# An antibody Fv against a Flavobacterium DUF4829 protein

The starting design is an antibody Fv that sits across strands, helices and loops of its target, a DUF4829 domain-containing protein from Flavobacterium. All structures and binding outcomes here are computed predictions, not measurements.

Target sequence: MKYILITLLPILILFSSCKDQTKNNHFDITPEKIDFEKEIMNDIFLKIVDTVSFKQMYLPSPKHTEKSTEAQDTIKRVIMVDSVYAVDNELINQLEEFYDTKITLPNNKPGYKFDYKIYSENKTYNFIEASEAKLDSIWNVNPNNVNGIIYFSRIQFDDNIKFGALSVGFGAGPKAGRGFIIFIKLKNNKWVIDKVTSIWVS

Starting design: VH: QVQLVQSGSELKKPGASVKVSCKASGYHIHHYEMHWVRQAPGQGLEWMGWIFKLIGSITYADDFKGRFVFSLDTSVSTAYLQISSLKAEDTAVYYCARSSNINQAFLYWGQGTLVTVSS VL: DIVMTQSPLSLPVTPGEPASISCKSSQSLLNEDIAKYLLAWYLQKPGQSPQLLIYWASKRYSGVPDRFSGSGSGTDFTLKISRVEAEDVGVYYCKQDYKEHAFGQGTKLEIK

A model of the two together, with the target as the first chain:
């Protein structure tokens, strides 16, 4: 009832009068539950971070076999998390090619601020928010000992919502950036990573 | 809709500096690489390098190390190319271009900024 | 550094006839992870910014007419125009995207 009035009000206001600058554009109305993608991220976000951060590729200086160094086990990696960006049309083409399917329902939703704080209980990562001030300093002084920054797109799904894809970037320094396409699939009512494809290195 | 709008043409004397701006709209400028491309009068395209502030990457092609500086100001969604100690051979059109995160091609280009350096 | 060599540098064409432009790289442009050659083609029409035509050697960018096609593998790449139209006049550039970026010298296509 009220949703129909809201939808009609913007149209009717455009025809009759629109005097409300109090409508703060685009942050009040998400009735279709942006949470669908966010809930899927509950299944896969930490697995994505494990995959793209290459923690196994960055061996600690003191190497102690199977036990890993004590400092490495007790010190969480600081990962800066940026906002989620919108789907690129090429991501849709990649999803179509990988799963041999046609996509008629593109994800046209805008980017959003990722709620990384709900993953704070993990034993490996301290997540912090990306900000302009932190971006300006992390590669010079690095006062928070940032180990890297992750950024990713919204998920493009196939029309049946059985498969999906997102692009993911990870930077650990000026010459340590990588980009990926991550394909995901629904398996036993949970979303899992199906394929990780490296698409660029800086 | 993604759009890159560059600052207007510049006429400079040798030894001066210039700062070309490239204002982005339709996306968040720090999520993507911003590239700079030079085209001297009657010549081909030269890739100058790129800036990707999110990962702290700034790369200059060999011929552009030194007097050429890339920067971003995310608060005004603008990339900058600064050229110091201008020489006559810096006379060119300078383009900004945004790459794709997927295919690395330059999908969006600014309209170009003519910098003329003459005494 | 990867050197890109285009030929011919000048290509006069009669309207309605085909055109073919060669681009050669000094090393392979294959990204093995995605099985794609990281080679793009651009057209710069007179007085305009460059515009993307082809990426990954053979993929037409959205909105590009199907008379444009790209092919090639390894180090040898070709852009073909099946029937040249007056609006196709300009300079064509290949660009490698494998190791940073580098343009070819350009091929000026003209109507004769």
């Amino acid at each position: 009832m009220k949703y129909i009035l809201i939808t009609l009000l913007p149209i009717l206001i455009l025809f009759s009068s629109c005097k409300d600058q109090t409508k703060n554009n685009h942050f009040d109305i998400t009735p279709e539950k942006i949470d669908f993608e966010k809930e899927i991220m509950n299944d896969i976000f930490l697995k994505i971070v494990d995959t793209v951060s290459f923690k196994q590729m960055y061996l600690p200086s003191p190497k102690h076999t199977e036990k890993s160094t004590e400092a490495q086990d007790t010190i969480k990696r600081v990962i800066m998390v940026d906002s989620v960006y919108a789907v690129d049309n090429e991501l849709i083409n990649q999803l179509e090619e990988f799963y041999d399917t046609k996509i008629t329902l593109p994800n046209n939703k805008p980017g959003y601020k990722f709620d990384y704080k709900i993953y704070s209980e993990n034993k490996t990562y301290n997540f912090i928010e990306a900000s302009e001030a932190k971006l300006d300093s992390i590669w010079n002084v690095n006062p928070n000992n940032v180990n890297g920054i992750i950024y990713f797109s919204r998920i493009q799904f196939d029309d049946n919502i059985k498969f999906g894809a997102l692009s993911v970037g990870f930077g650990a320094g000026p010459k340590a950036g990588r980009g990926f396409i991550i394909f995901i699939k629904l398996k036993n009512n949970k979303w899992v990573i199906d394929k990780v494809t490296s698409i660029w290195v800086s | 809709q993604v759009q890159l709008v560059q600052s207007g043409s510049e006429l400079k004397k040798p030894g001066a500096s210039v700062k070309v701006s490239c204002k982005a709209s339709g996306y968040h400028i720090h999520h993507y690489e911003m590239h700079w491309v030079r085209q001297a009068p009657g010549q081909g395209l030269e890739w100058m390098g790129w800036i990707f502030k999110l990962i702290g990457s700034i790369t200059y092609a060999d011929d552009f190390k030194g007097r050429f500086v890339f920067s971003l100001d995310t608060s005004v969604s603008t990339a900058y190319l600064q050229i110091s100690s201008l020489k006559a051979e810096d006379t060119a059109v300078y383009y900004c271009a945004r790459s794709s995160n997927i295919n690395q091609a330059f999908l969006y280009w600014g309209q170009g900024t003519l910098v003329t350096v003459s005494s | 550094d990867i050197v890109m060599t285009q030929s011919p540098l000048s290509l006069p064409v009669t309207p309605g006839e085909p055109a073919s432009i060669s681009c050669k790289s000094s090393q392979s442009l294959l990204n093995e992870d995605i099985a794609k050659y990281l080679l793009a083609w651009y057209l710069q029409k007179p007085g305009q910014s460059p515009q993307l035509l082809i990426y990954w050697a053979s993929k037409r960018y959205s909105g590009v007419p199907d008379r444009f096609s790209g092919s090639g593998s390894g180090t040898d790449f070709t852009l073909k125009i099946s029937r040249v139209e007056a609006e196709d006049v300009g300079v064509y550039y290949c660009k490698q995207d494998y190791k940073e970026h580098a343009f070819g010298q350009g091929t000026k296509l003209e109507i004769k």

H: and L: mark the binder's heavy and light chains, each numbered sequentially, and target residues have no prefix. CDR-H1 hydrogen-bonds to Asp82 and Ser83, CDR-H2 covers Ile149 and Tyr151, and CDR-H3 reaches Ile181 and Trp200. The light chain meets the helix carrying Glu90, Gln94 and Glu97. Each step is compared with the baseline, the best design so far.

## The light chain and the target's strands

Q: H-bonded to Glu90, the framework residue L:Tyr55 also rests against it. What does L:Y55N do?

A: It is predicted to impair binding and is dropped. L:Asn55 keeps no lasting contact, probably because it is too short to reach Glu90.

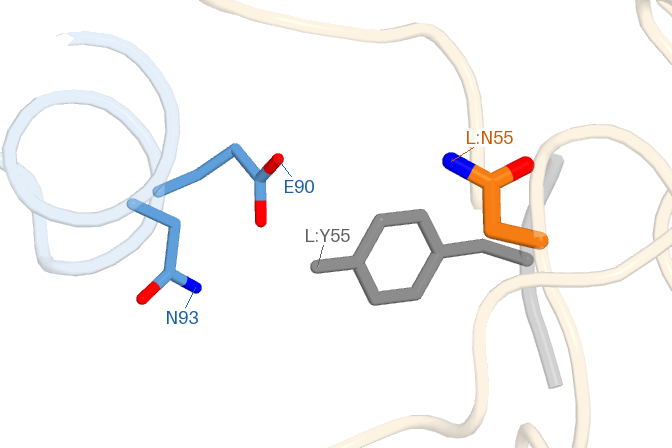
L:Y55N near Glu90 and Asn93, with the old side chain gray, the new one orange and target residues blue. Dashes in these pictures mark polar contacts in a single prediction; the discussion ignores those that don't recur across predictions.

Q: H:Trp50 touches Ser202, H:Leu54 lies among Asp82, Leu135, Ile149 and Tyr151, L:Asp33 meets Ser198, and L:Lys59 grazes Glu97. What about H:W50T/H:L54F/L:D33Y/L:K59H?

A: The result is a large predicted loss, and the pose shifts. H:Thr50 and L:His59 have no stable partners, L:Tyr33 meets Arg178, and H:Phe54 trades Asp82 and Leu135 for Ile150, Gly169 and Phe170. The new rings may displace the Fv, but no single substitution can be blamed.

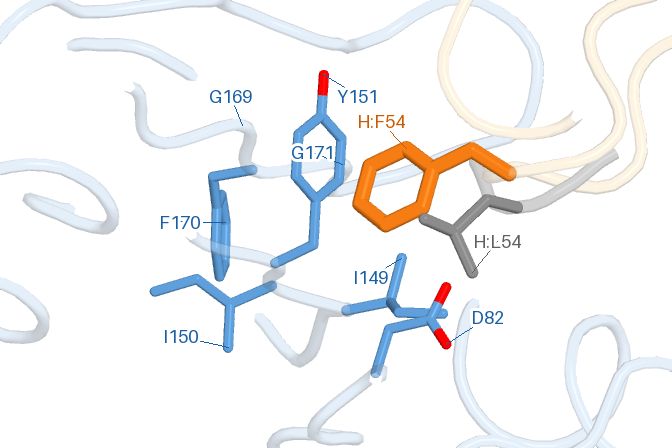
H:L54F with Asp82, Ile149, Tyr151 and Phe170.

Q: In CDR-H3, H:Asn101 only brushes Tyr85, Ile199 and Trp200. How does H:N101F fare?

A: It is predicted to bind better and becomes the baseline. H:Phe101 lies against Tyr151, Ser167, Val168, Gly169, Gly179, Ile199 and Trp200, and its backbone hydrogen-bonds to Trp200. Glycines lack side chains, so these strands probably offer a hollow that a flat ring can fill.

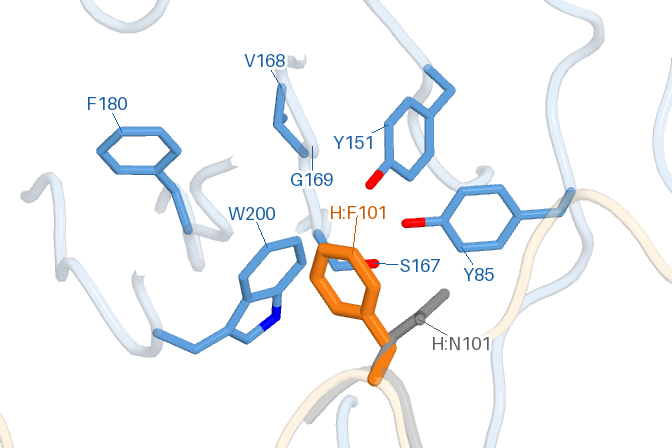
H:N101F with Tyr151, Ser167, Gly169 and Trp200.

## CDR-H2 and its surroundings

Q: H:Ser57 hydrogen-bonds to the Pro174 backbone, H:Gln104 touches Trp200, L:Tyr55 bonds to Glu90, and L:Trp56 leans on Glu90 and Gln94. What follows from H:S57R/H:Q104R/L:Y55G/L:W56Y?

A: This design is predicted to bind far worse. L:Tyr56 bonds to the Ile199 backbone, but H:Arg104 and L:Gly55 lose hold of the target, and H:Arg57 lands beside Lys175. Repulsion between those positive charges may compound the lost packing.

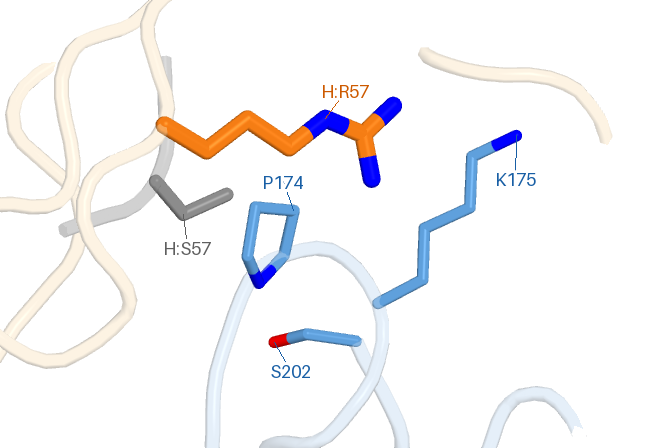
H:S57R with Pro174 and Lys175.

Q: H:His31 contacts Asp82, Ser83 and Tyr85, H:Leu54 occupies the Ile149 patch, H:Ile55 touches Gly171, and H:Gly56 skims Trp139 and Pro174. What does H:H31F/H:L54M/H:I55L/H:G56I bring?

A: The set is predicted to be harmful. H:Phe31 packs without histidine's hydrogen bonds, H:Met54 loses Leu135, H:Leu55 meets Trp139, and H:Ile56 touches Glu132 and Leu135. Salt bridges to Asp136 and Glu97 also vanish, so the added packing may not repay the lost polar contacts.

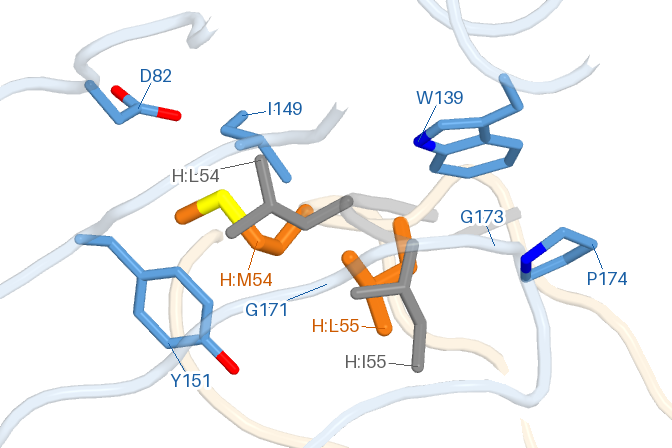
H:I55L/H:L54M with Trp139, Ile149, Tyr151 and Gly171.

## The hydrophobic contacts of CDR-H3 and CDR-H2

Q: H:Ile102 nestles among Glu90, Leu91, Ile181 and Ile199. What happens with H:I102W?

A: Predicted binding is far worse. H:Trp102 keeps those neighbors, adds Gln94 and Ser167, and hydrogen-bonds to Asp88. However, H:His31, H:Phe52 and H:Leu54 each lose a contact while others form, suggesting that the bulky ring disturbs how the other loops sit.

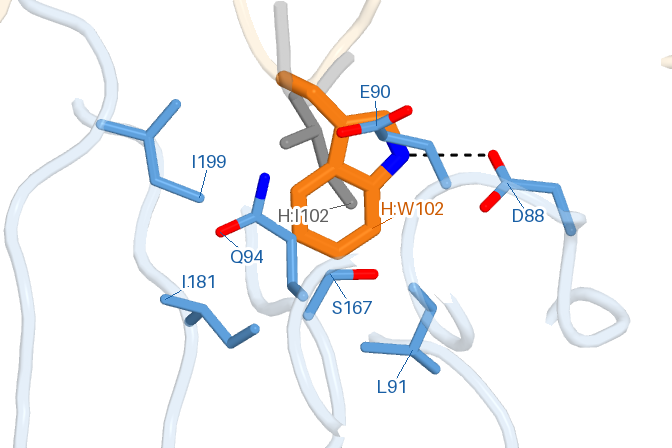
H:I102W with Asp88, Leu91, Ile181 and Ile199.

Q: H:Phe52 touches Tyr151, H:Phe101 covers the strands, L:Ile34 skirts Thr197 to Ile199, and L:Lys36 pairs with Glu97. How about H:F52L/H:F101L/L:I34L/L:K36D?

A: Together they are predicted to impair binding greatly. L:Leu34 settles on Thr197 and Ile199, but H:Leu52 hardly reaches the target, H:Leu101 contacts only Tyr85, and L:Asp36 faces the like charge of Glu97. Lost aromatic packing and repulsion are both plausible causes.

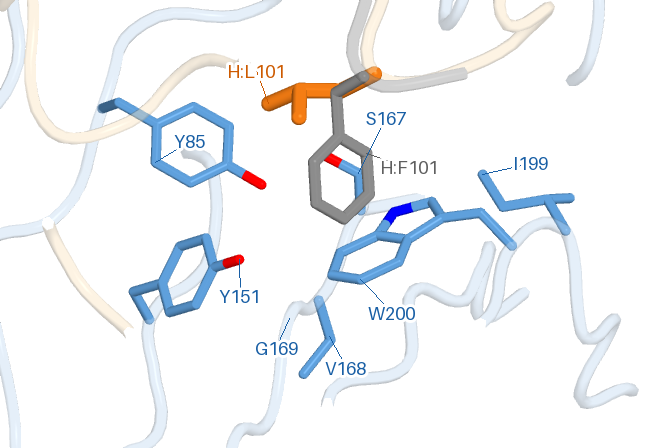
H:F101L with Tyr85, Tyr151, Gly169 and Trp200.

Q: H:Ile55 rests on Gly171. What does H:I55L do alone?

A: It gives a predicted gain and is carried forward. H:Leu55 keeps Gly171 and adds a backbone hydrogen bond to Trp139, perhaps because branching farther from the backbone lets the loop settle. The same substitution was in an earlier losing set, so combinations can hide a useful change.

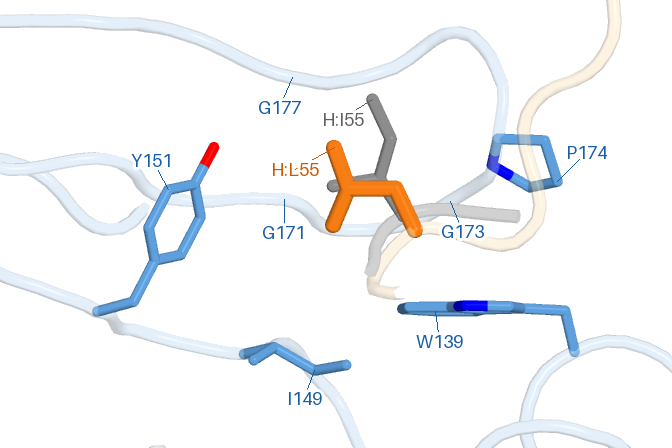
H:I55L with Trp139, Ile149 and Gly171.

## CDR-H1, CDR-H3 and the acidic patches

Q: H:His31 bonds to Asp82 and Ser83, H:Tyr32 grazes Tyr85 and Ala86, H:Lys53 pairs with Asp136, and H:Gln104 touches Trp200. What comes of H:H31R/H:Y32R/H:K53H/H:Q104R?

A: The variant is predicted to bind worse. H:Arg31 gains a salt bridge to Asp82, while H:Arg32 and H:Arg104 add no contacts. H:His53 touches Leu135 but only hydrogen-bonds to Asp136, and losing that charge pair may contribute.

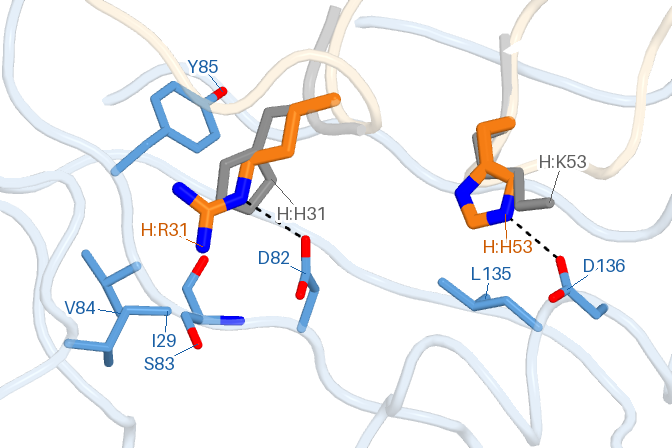
H:H31R/H:K53H with Asp82, Ser83, Leu135 and Asp136.

Q: H:Ile102 still sits against Glu90, Leu91, Ile181 and Ile199. What about H:I102G?

A: A large loss is predicted. H:Gly102 makes only glancing contact, and H:Phe101 loses its hydrogen bond to Trp200. Taken with the tryptophan result, this suggests a pocket suited to a medium-sized hydrophobic side chain.

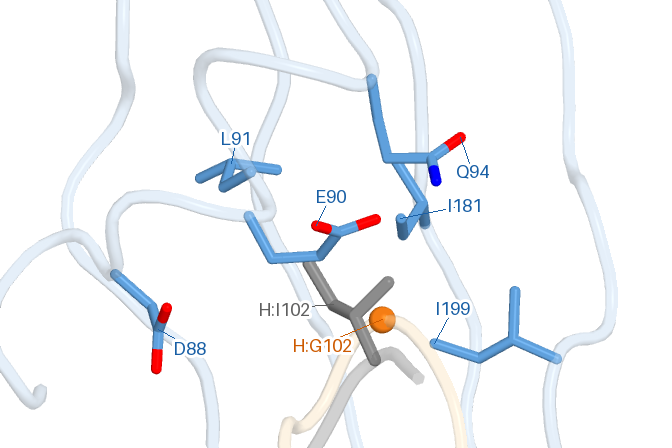
H:I102G with Glu90, Leu91, Ile181 and Ile199.

Q: H:Gln104 lies against Trp200. How does H:Q104R fare by itself?

A: It is predicted to be harmless but no real help, so the baseline stays. H:Arg104 also lies on Trp200, which presumably accepts either side chain's carbon stem.

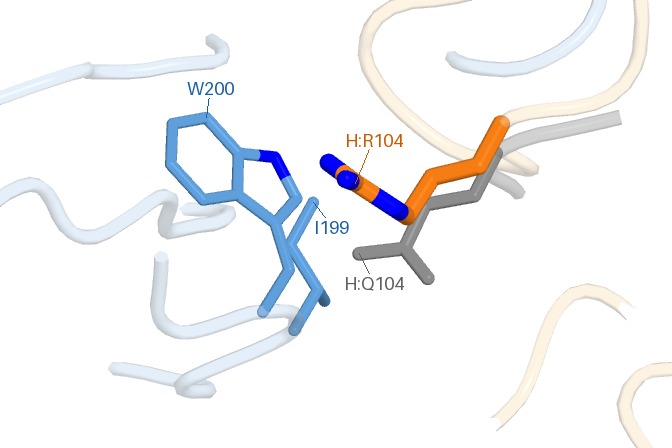
H:Q104R with Ile199 and Trp200.

Q: H:His30 bonds to Asp82, H:His31 to Asp82 and Ser83, H:Lys53 pairs with Asp136, and H:Asn103 scarcely reaches Glu90. What does H:H30R/H:H31Q/H:K53R/H:N103S do?

A: The set is predicted to improve binding and becomes the baseline. H:Arg30 forms salt bridges with Asp82 and Glu132, and H:Arg53 with Glu132 and Asp136. H:Gln31 preserves histidine's hydrogen bonds, while H:Ser103 and H:Ser100 bond to Glu90 in place of L:Tyr55. Better pairing with these acids probably helps, though the credit belongs to the group.

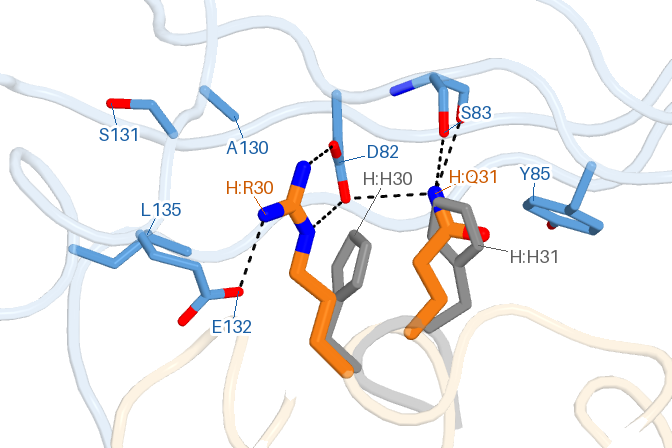
H:H31Q/H:H30R with Asp82, Ser83 and Glu132.

## The salt bridges to the helices

Q: H:Arg53 pairs with Glu132 and Asp136, H:Leu54 covers the Ile149 patch, L:Ile34 touches Ile199, and L:Lys36 pairs with Glu97. What follows from H:R53S/H:L54Y/L:I34A/L:K36R?

A: Binding is predicted to suffer. H:Tyr54 hydrogen-bonds to Asp82 and L:Arg36 holds Glu97, but H:Ser53 and L:Ala34 only skim the surface, and H:Gln31 loses hydrogen bonds. The missing salt bridges to Glu132 and Asp136 are one likely cost.

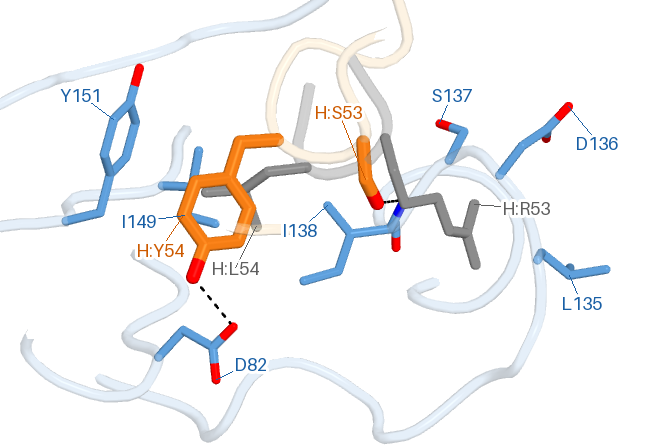
H:L54Y/H:R53S with Asp82, Leu135, Asp136 and Tyr151.

Q: Besides its salt bridges, H:Arg53 touches Leu135 and bonds to the Glu132 backbone. What about H:R53K?

A: Predicted binding is about the same, and arginine stays. H:Lys53 keeps only the salt bridges, suggesting that charge matters more than arginine's extra contacts.

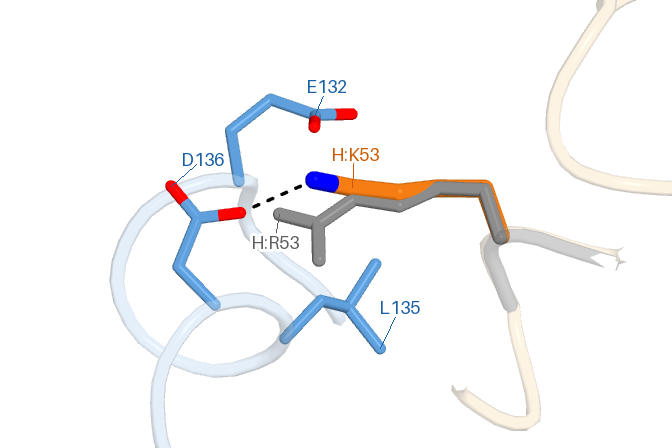
H:R53K with Glu132, Leu135 and Asp136.

Q: L:Lys36 forms a salt bridge with Glu97. What does L:K36R do alone?

A: The substitution is predicted to be neutral and is not kept. L:Arg36 makes the same bridge, so either positive side chain seems to serve.

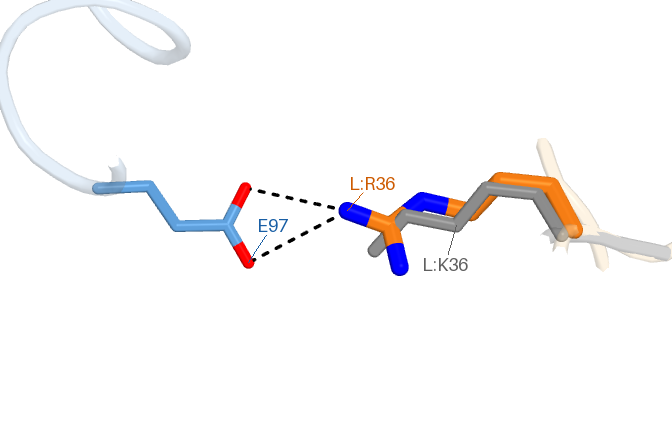
L:K36R with Glu97.

## The whole interface

The best design carries H:H30R/H:H31Q/H:K53R/H:I55L/H:N101F/H:N103S. It is predicted to bind far better than the start, with a confidently modelled interface.

Its sequence: VH: QVQLVQSGSELKKPGASVKVSCKASGYHIRQYEMHWVRQAPGQGLEWMGWIFRLLGSITYADDFKGRFVFSLDTSVSTAYLQISSLKAEDTAVYYCARSSFISQAFLYWGQGTLVTVSS VL: DIVMTQSPLSLPVTPGEPASISCKSSQSLLNEDIAKYLLAWYLQKPGQSPQLLIYWASKRYSGVPDRFSGSGSGTDFTLKISRVEAEDVGVYYCKQDYKEHAFGQGTKLEIK

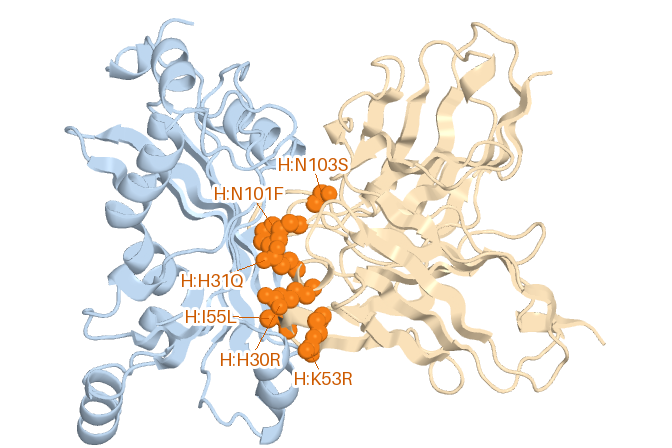
The final complex, with the target pale blue, the binder pale orange and side chains that differ from the start as orange spheres.

Against this target, the predictions favor a closely fitted hydrophobic center: an aromatic ring like H:Phe101 over the strand glycines, a medium-sized aliphatic like H:Ile102 beside Leu91 and Ile181, and H:Leu54 and H:Leu55 near Ile149.

Around that center, they favor partners for the target's acids. Lysine or arginine serves at H:53, facing Glu132 and Asp136, and at L:36, facing Glu97. Positive H:Arg30 and hydrogen-bonding H:Gln31 and H:Ser103 are supported as part of a group, and L:Tyr55 is preferred to asparagine beside Glu90.

The predictions argue against a much larger or smaller side chain at H:102, even one that adds contacts. Less certainly, since these changes came in combinations, they discourage removing the charge at H:53 or placing like charges beside Glu97 or Lys175.